The target was a ferredoxin from Pseudomonadota, possibly one domain of the full protein, with the sequence: MAYKIIASQCTVCGACEFECPNAAIRLKNDMYIIDPKKCTECEGHFDTPQCAVVCPVENTCVPA

The starting design was an 85-residue helical minibinder with the sequence: SPHISAAAIKLFHRKGMRAILRLIRSGKPNENYEDEIDEALADFPEDIAKVFARALRKIIREGRGTVARASRAMRRTMRRILRAQ

Structure prediction before any mutation:
Amino acid sequence: MAYKIIASQCTVCGACEFECPNAAIRLKNDMYIIDPKKCTECEGHFDTPQCAVVCPVENTCVPA
Amino acid sequence: SPHISAAAIKLFHRKGMRAILRLIRSGKPNENYEDEIDEALADFPEDIAKVFARALRKIIREGRGTVARASRAMRRTMRRILRAQ
């Protein structure tokens, strides 16, 4: 199951987009959104989904 | 020290992380980053900007050019500032 971004907690800082190995994260309407079709939870790249690792706001990038 | 609202801390997070990402993308994260700090904090009152500038310098130093380390340092800093209010 892909990850999602909790919009109300997102500050639009860009860290998650920077780190996503599949370019699954894009800016839409001044919010970051994860494309579930591209998100593999970083399979083959990292042991832990990098969007959650790099987001400074707790519980913003979570399993969908 | 000045009172720092939750909204100011949230804006600091956005502007601070964007400055850090610009430094990393430039390939020169340790070169003259004071201009990036000044630009990131331009819209804050001077007293708050001084607190955030000290914090951002520490975050940049602790990050050592990686987003993951800088993000962890930012999270610790945001928690510390919030608790002090």
């Amino acid at each position: 199951m892909a990850y999602k971004i909790i919009a109300s907690q997102c500050t639009v800082c860009g860290a998650c987009e920077f780190e996503c190995p599949n370019a699954a994260i894009r800016l839409k309407n001044d919010m970051y959104i994860i494309d579930p079709k591209k998100c593999t939870e970083c399979e083959g790249h990292f042991d832990t989904p990098q969007c959650a690792v790099v987001c400074p706001v707790e519980n913003t990038c979570v399993p969908a | 020290s000045p009172h720092i609202s939750a909204a100011a801390i949230k804006l600091f997070h956005r502007k601070g992380m964007r400055a850090i990402l610009r430094l990393i993308r430039s390939g020169k994260p340790n070169e003259n980053y004071e201009d990036e700090i000044d630009e990131a904090l331009a819209d804050f009152p001077e007293d708050i900007a001084k607190v955030f500038a000290r914090a951002l310098r520490k975050i940049i130093r602790e990050g050592r050019g990686t987003v993951a380390r800088a993000s962890r340092a930012m999270r610790r800093t945001m928690r510390r500032i919030l608790r002090a209010q």

The site on the target comprised the stretch from S8 to A15, the nearby F18 and E19, and a second stretch from A52 to E58. It included two loops, C10 to G14 and C55 to E58, with the remaining residues in helices. All structures and binding effects described here came from computation, and none should be taken as an experimental result. The starting design could not be placed on the target with confidence. A script introduced mutations into the binder, and each candidate was built from the running best and compared with it.

## Candidate 1: M78Y

Swapping in M78Y left the design a stronger predicted binder of the target. The candidate could now be placed on the ferredoxin, yet Y78, in the binder's fourth helix, made no persistent contact with it. The contacts therefore did not explain the gain, and any effect of the aromatic ring may have been indirect. M78Y was carried forward.

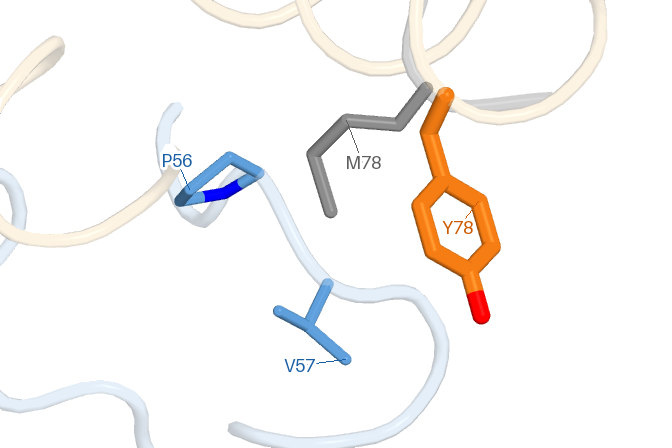
M78Y near target residues P56 and V57, with the old side chain in gray, the new one in orange and the target's residues in blue. Throughout, dashed lines are the polar contacts of just the one model drawn; the description keeps to bonds found in a majority of the models.

## Candidate 2: L21V

As for L21V, the design ended up binding worse in the prediction. L21, in the binder's first helix, had rested against the target's G14, A15 and F18, whereas the valine variant had no reliable placement. Valine is shorter than leucine and less suited to a helix, so it plausibly failed to reach across this nonpolar patch. L21 was retained.

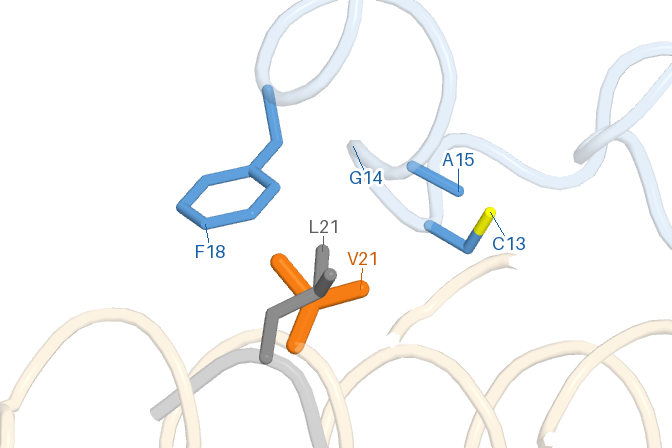
L21V beside target residues C13, G14, A15 and F18.

## Candidate 3: R14M

When R14M was made, predicted binding stayed about level. In the binder's first helix, R14 had lain against the target's T11 and V12, and methionine kept only the contact with T11. This suggested that the positive charge was dispensable here and that another long, flexible side chain could stand in for arginine. The running best was unchanged.

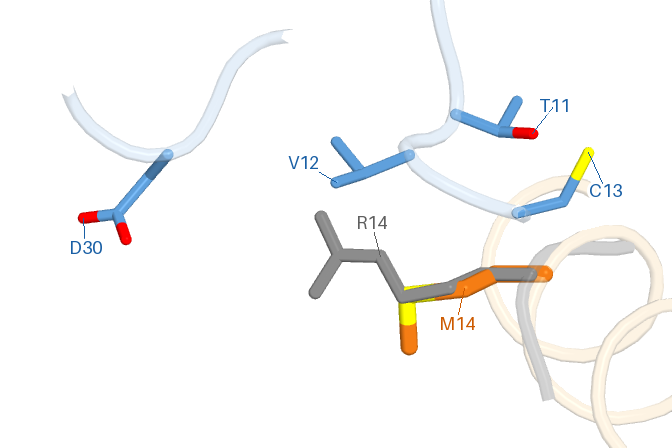
R14M with target residues T11, V12, C13 and D30.

## Candidate 4: L21F and S71N

The next candidate combined L21F and S71N, and its predicted affinity fell far below that of the running best. Binder S71, in the fourth helix, had touched the target's V54 and hydrogen-bonded to the backbone of V54 and C55, while L21 had covered the patch around target F18. With both enlarged, the binder could no longer be positioned with confidence. Crowding at either site was plausible, but the two effects could not be separated. Neither mutation was kept.

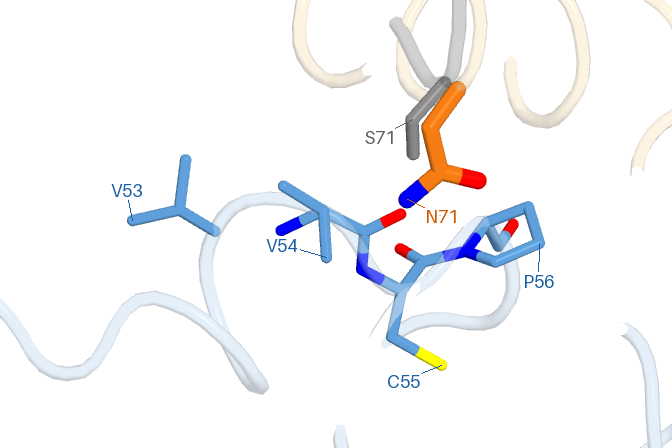
S71N with target residues V53 to P56, shown with the variant laid onto the earlier design's pose.

## Candidate 5: H13Q

Substituting H13Q gave a much stronger predicted binder. H13, in the first helix, had leaned on the target's T11, whereas glutamine only grazed T11, C13, P56 and V57. Binder R14 also lost its contact with target V12. Such light contacts did not readily account for so large a gain, although a flexible amide may have fitted between the two target loops more easily than a rigid ring. This candidate became the running best.

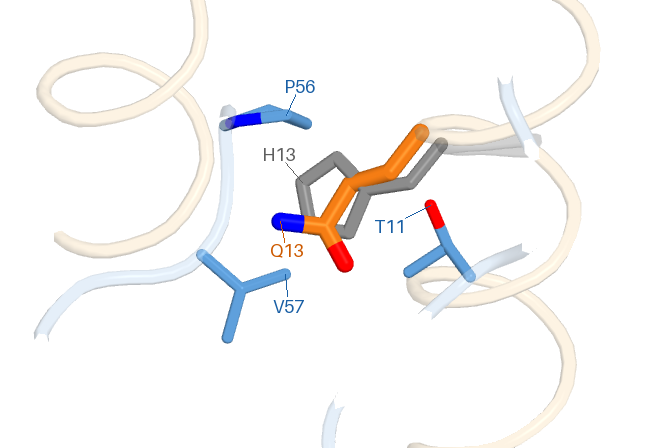
H13Q with target residues T11, P56 and V57.

## Candidate 6: R14Y

With R14Y, the design was predicted to bind far worse. In the running best, R14 touched the target's T11 and hydrogen-bonded to its backbone. Tyrosine spread over T11, V12 and C13 but lacked that bond, and binder R18 lost its own hydrogen bond to the backbone of target V12. Since methionine had been tolerated, the likelier problem was the bulky ring disturbing the fit along this loop, rather than the loss of charge. R14 was retained.

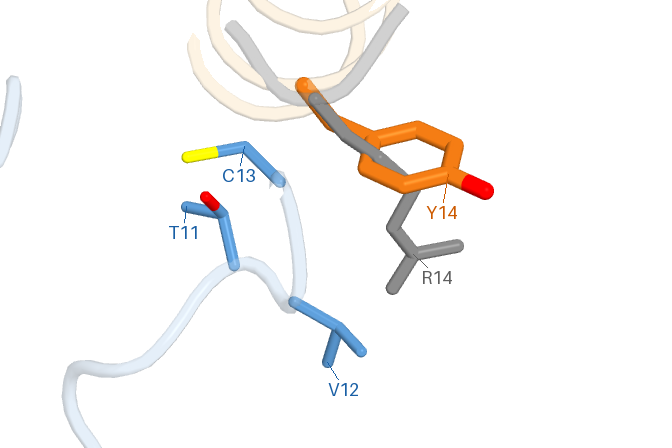
R14Y beside target residues T11, V12 and C13.

## Candidate 7: S71A and Y78M

When S71A and Y78M were introduced together, predicted binding rose sharply. A71 kept the contact with the target's V54 while giving up serine's hydrogen bonds to the backbone. The restored M78, like tyrosine, made no lasting contact. Elsewhere, binder Q13 settled against target P56, and binder R75 exchanged a hydrogen bond to the backbone of target A52 for one to V53.

Alanine favors helices and suits a nonpolar neighbor such as valine, so it may have let the fourth helix seat better. Neither mutation was tested alone on this background, however, and the gain belonged to the pair. Both were carried forward.

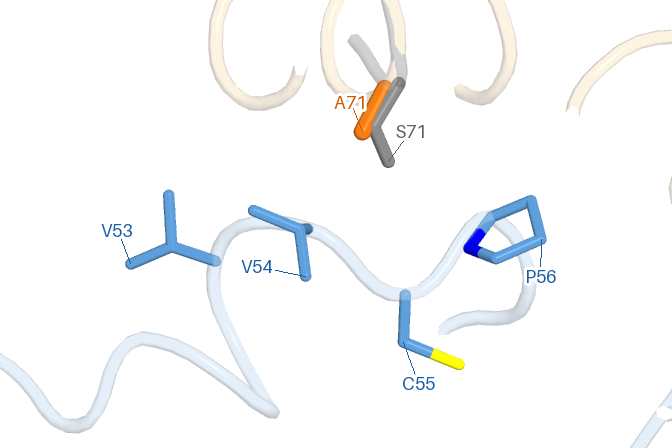
S71A with target residues V53, V54, C55 and P56.

## Candidate 8: M17Y and R75Q

M17Y and R75Q were examined together, and relative to the running best the computed affinity was greatly lowered. In the first helix, Y17 preserved methionine's contacts with the target's C13 and P56 and added a hydrogen bond to the backbone of V54. In the fourth, R75 had bonded to the backbone of target V53 and C55. Glutamine kept only the bond to C55, though it still touched P56 and E58. Binder Q13 also came away from target P56. This candidate alone could not show which mutation was responsible, and both were discarded.

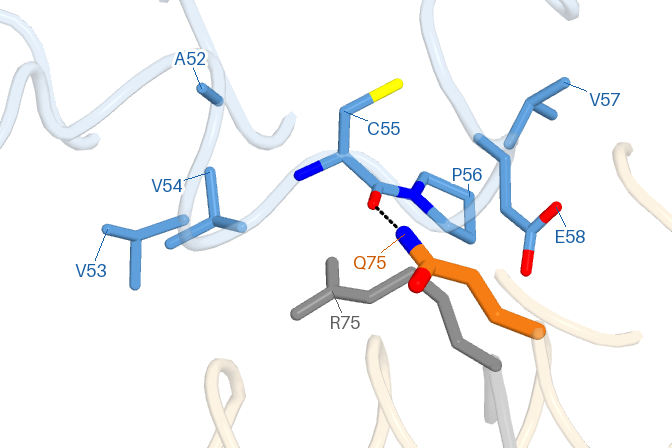
R75Q with target residues A52 to E58.

## Candidate 9: R14A

Swapping in R14A left a weaker predicted binder. Arginine had contacted the target's T11 and V12 in the running best, and alanine reached only T11. Methionine had lost the same V12 contact without penalty on an earlier background, so that loss was not a sufficient explanation. Taken together, the variants suggested that position 14 favored a long, flexible chain, with alanine too small and tyrosine too bulky. R14 stayed.

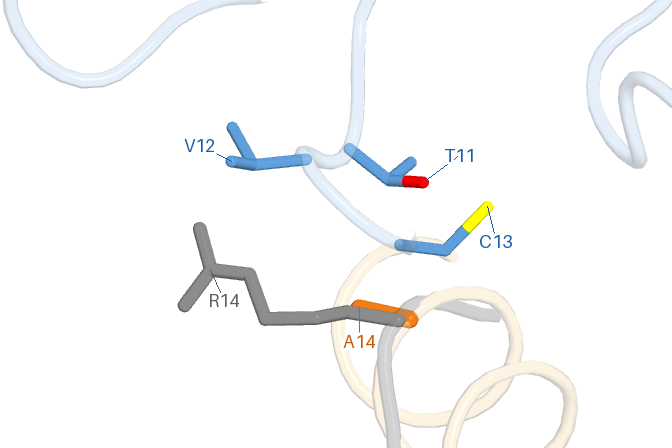
R14A beside target residues T11, V12 and C13.

## Candidate 10: R75Q

As for R75Q on its own, the design ended up with far worse predicted binding. Q75 touched only the target's P56, having lost arginine's hydrogen bonds to the backbone of V53 and C55 and its contact with E58. Binder Q13 again lost contact with target P56. Arginine's reach and multiple hydrogen-bond donors probably let it engage several backbone carbonyls at once, with its charge complementing the nearby glutamate. R75Q was thus sufficient for a loss like that of candidate 8, leaving the effect of M17Y unresolved. R75 was retained.

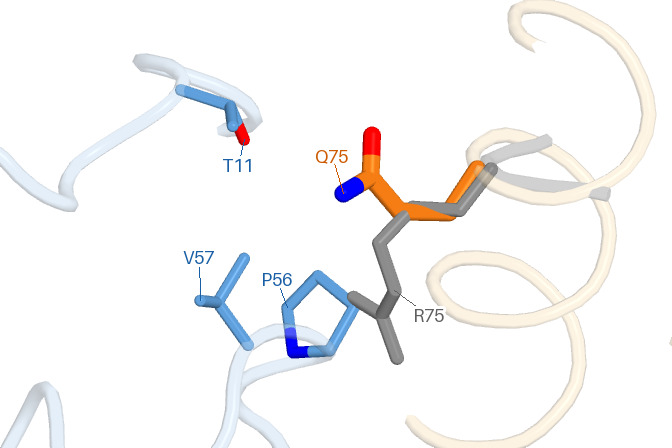
R75Q with target residues T11, P56 and V57, shown with the old binder laid onto the new pose.

## Candidate 11: A68E

When A68E was made, predicted binding dropped steeply. A68, in the binder's fourth helix, had only brushed the target's V53 and V54, whereas glutamate pressed against V53. A larger, charged side chain was probably a poor match for these valines, which offered its carboxylate no polar side chain to pair with. The mutation was discarded.

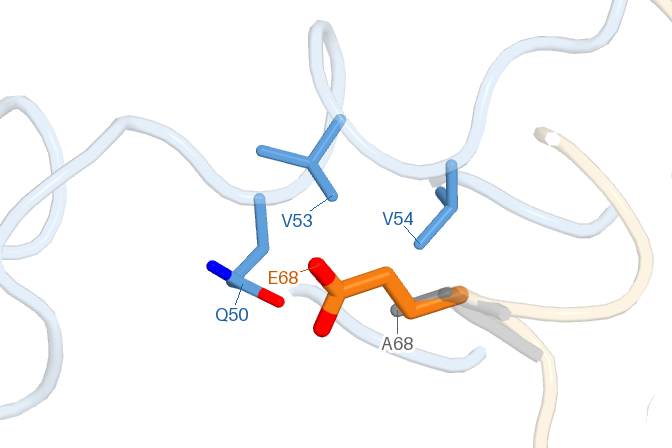
A68E with target residues Q50, V53 and V54.

## Candidate 12: R18K and A71F

The next pair was R18K and A71F, which lowered the modelled affinity far below that of the running best. R18, in the binder's first helix, had hydrogen-bonded to the backbone of target V12 and lain against C13, while A71 had sat against target V54. No dependable pose was found for the variant. Lysine may have failed to reproduce arginine's bonding geometry, or phenylalanine may have been too large for the space alanine occupied. Neither was isolated, and neither was kept.

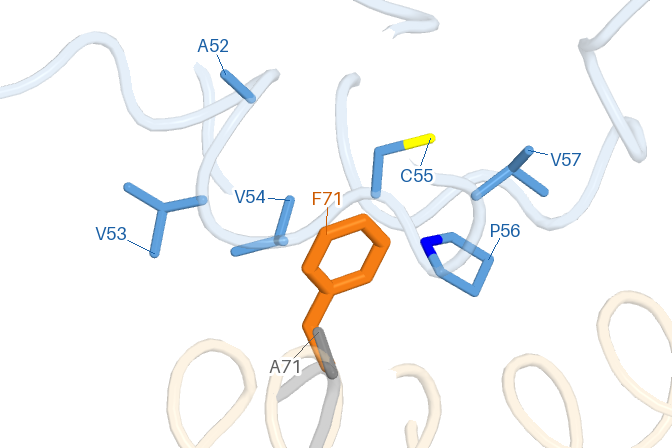
A71F with target residues A52 to V57, shown with the variant laid onto the earlier design's pose.

## Candidate 13: K10W and Q13I

Introducing K10W and Q13I left a much weaker predicted binder. In the first helix of the running best, K10 hydrogen-bonded to the backbone of target S8 and touched T11, while Q13 both touched target P56 and bonded to its backbone. W10 lay against the target's Q9, C10 and T11, and I13 against T11, P56 and V57, but both hydrogen bonds were gone. Broader nonpolar contact apparently did not compensate, although the share of each mutation was unknown. The running best stood.

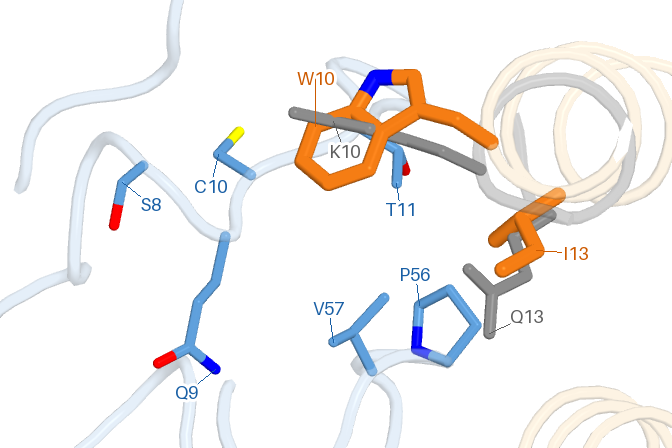
Q13I and K10W with target residues S8 to T11, P56 and V57.

## Candidate 14: L21V and A71V

With L21V and A71V, the design was predicted to bind far worse. Its placement became uncertain, whereas L21 had previously met the target's G14, A15 and F18, and A71 had met V54. L21V alone had already been unfavorable on an earlier background. A branched side chain at position 71 may have added crowding, but this pair could not establish that. Both mutations were discarded.

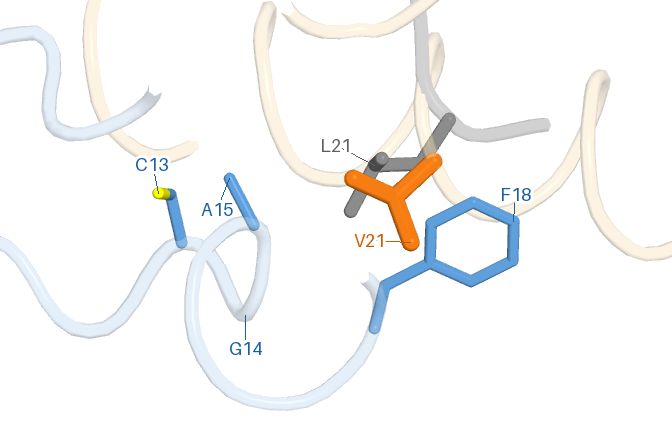
L21V with target residues C13, G14, A15 and F18.

## Candidate 15: L21Y

When L21Y was introduced, predicted binding fell greatly. Tyrosine kept the contact with the target's F18 but lost those with G14 and A15. Because both the smaller valine and the larger tyrosine fared worse, the patch appeared to select for leucine's shape, which could lie close to the two small residues while also meeting the aromatic ring. L21 was retained.

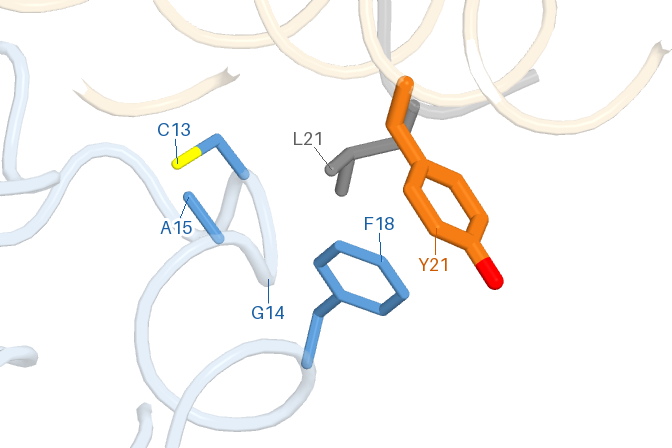
L21Y beside target residues C13, G14, A15 and F18.

## Candidate 16: A68V

In the case of A68V, the expected affinity was lowered relative to the running best. Valine rested on the target's V53, where alanine had only skimmed V53 and V54, and binder M74 lost its contact with target P56. The penalty was smaller than with glutamate, suggesting that added bulk at position 68 disturbed the seating of the fourth helix and that charge compounded the problem. A68 stayed.

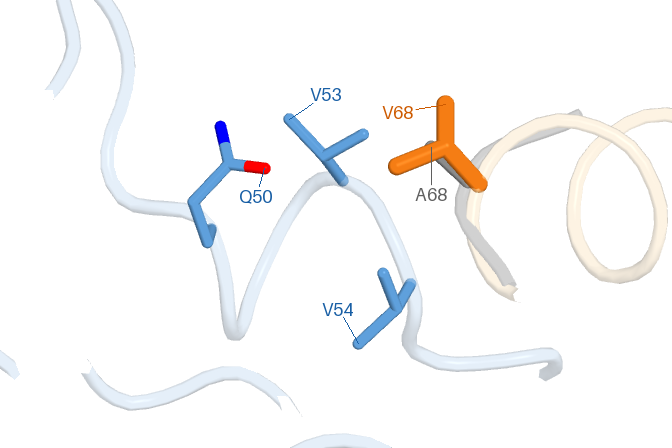
A68V with target residues Q50, V53 and V54.

## The resulting design and the target's preferences

The best design overall was candidate 7, with the sequence: SPHISAAAIKLFQRKGMRAILRLIRSGKPNENYEDEIDEALADFPEDIAKVFARALRKIIREGRGTVARAARAMRRTMRRILRAQ

It differed from the start only by H13Q and S71A, since position 78 had returned to methionine. It was predicted to bind far better than the starting design, and its interface was modelled with confidence.

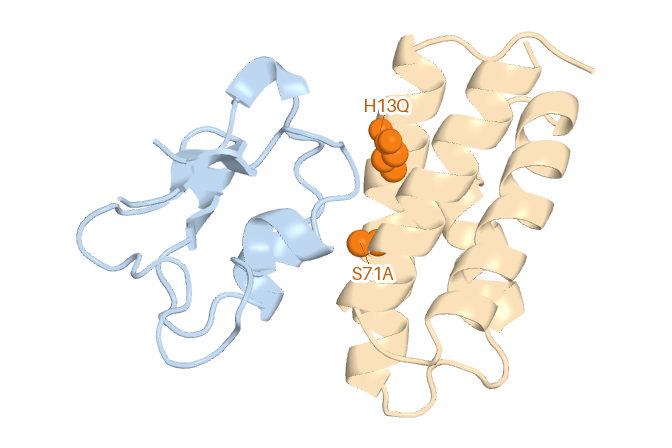
The final complex, with the target in pale blue, the binder in pale orange and the side chains that differ from the start as orange spheres.

The predictions favored an interface carried by the binder's first and fourth helices, joining hydrogen bonds to the target's backbone with closely fitted nonpolar contacts. In the first helix, K10, Q13 and R18 bonded to the backbone of target S8, P56 and V12, respectively. Glutamine was much preferred to histidine at position 13, while K10 and R18 were changed only in pairs. Position 14 suited a long, flexible side chain, and position 21 suited leucine against the target's G14, A15 and F18. Binder M17 lay against target C13 and P56, and binder I24 and R25 against target F18.

In the fourth helix, the predictions favored arginine at position 75 for the backbone of target V53 and C55, and alanine at position 68 beside the target's valines. Alanine also appeared suitable at position 71, although that evidence came from paired mutations. Binder V67 against target F18, E19 and V54, binder M74 against target P56, and a salt bridge from binder R79 to target E58 completed the interface, but were never varied. The predictions argued against tyrosine at positions 14 and 21, shortening the side chains at 14, 21 or 75, and adding bulk or negative charge at 68. They also gave no support to trading backbone hydrogen bonds for broader contact from large side chains.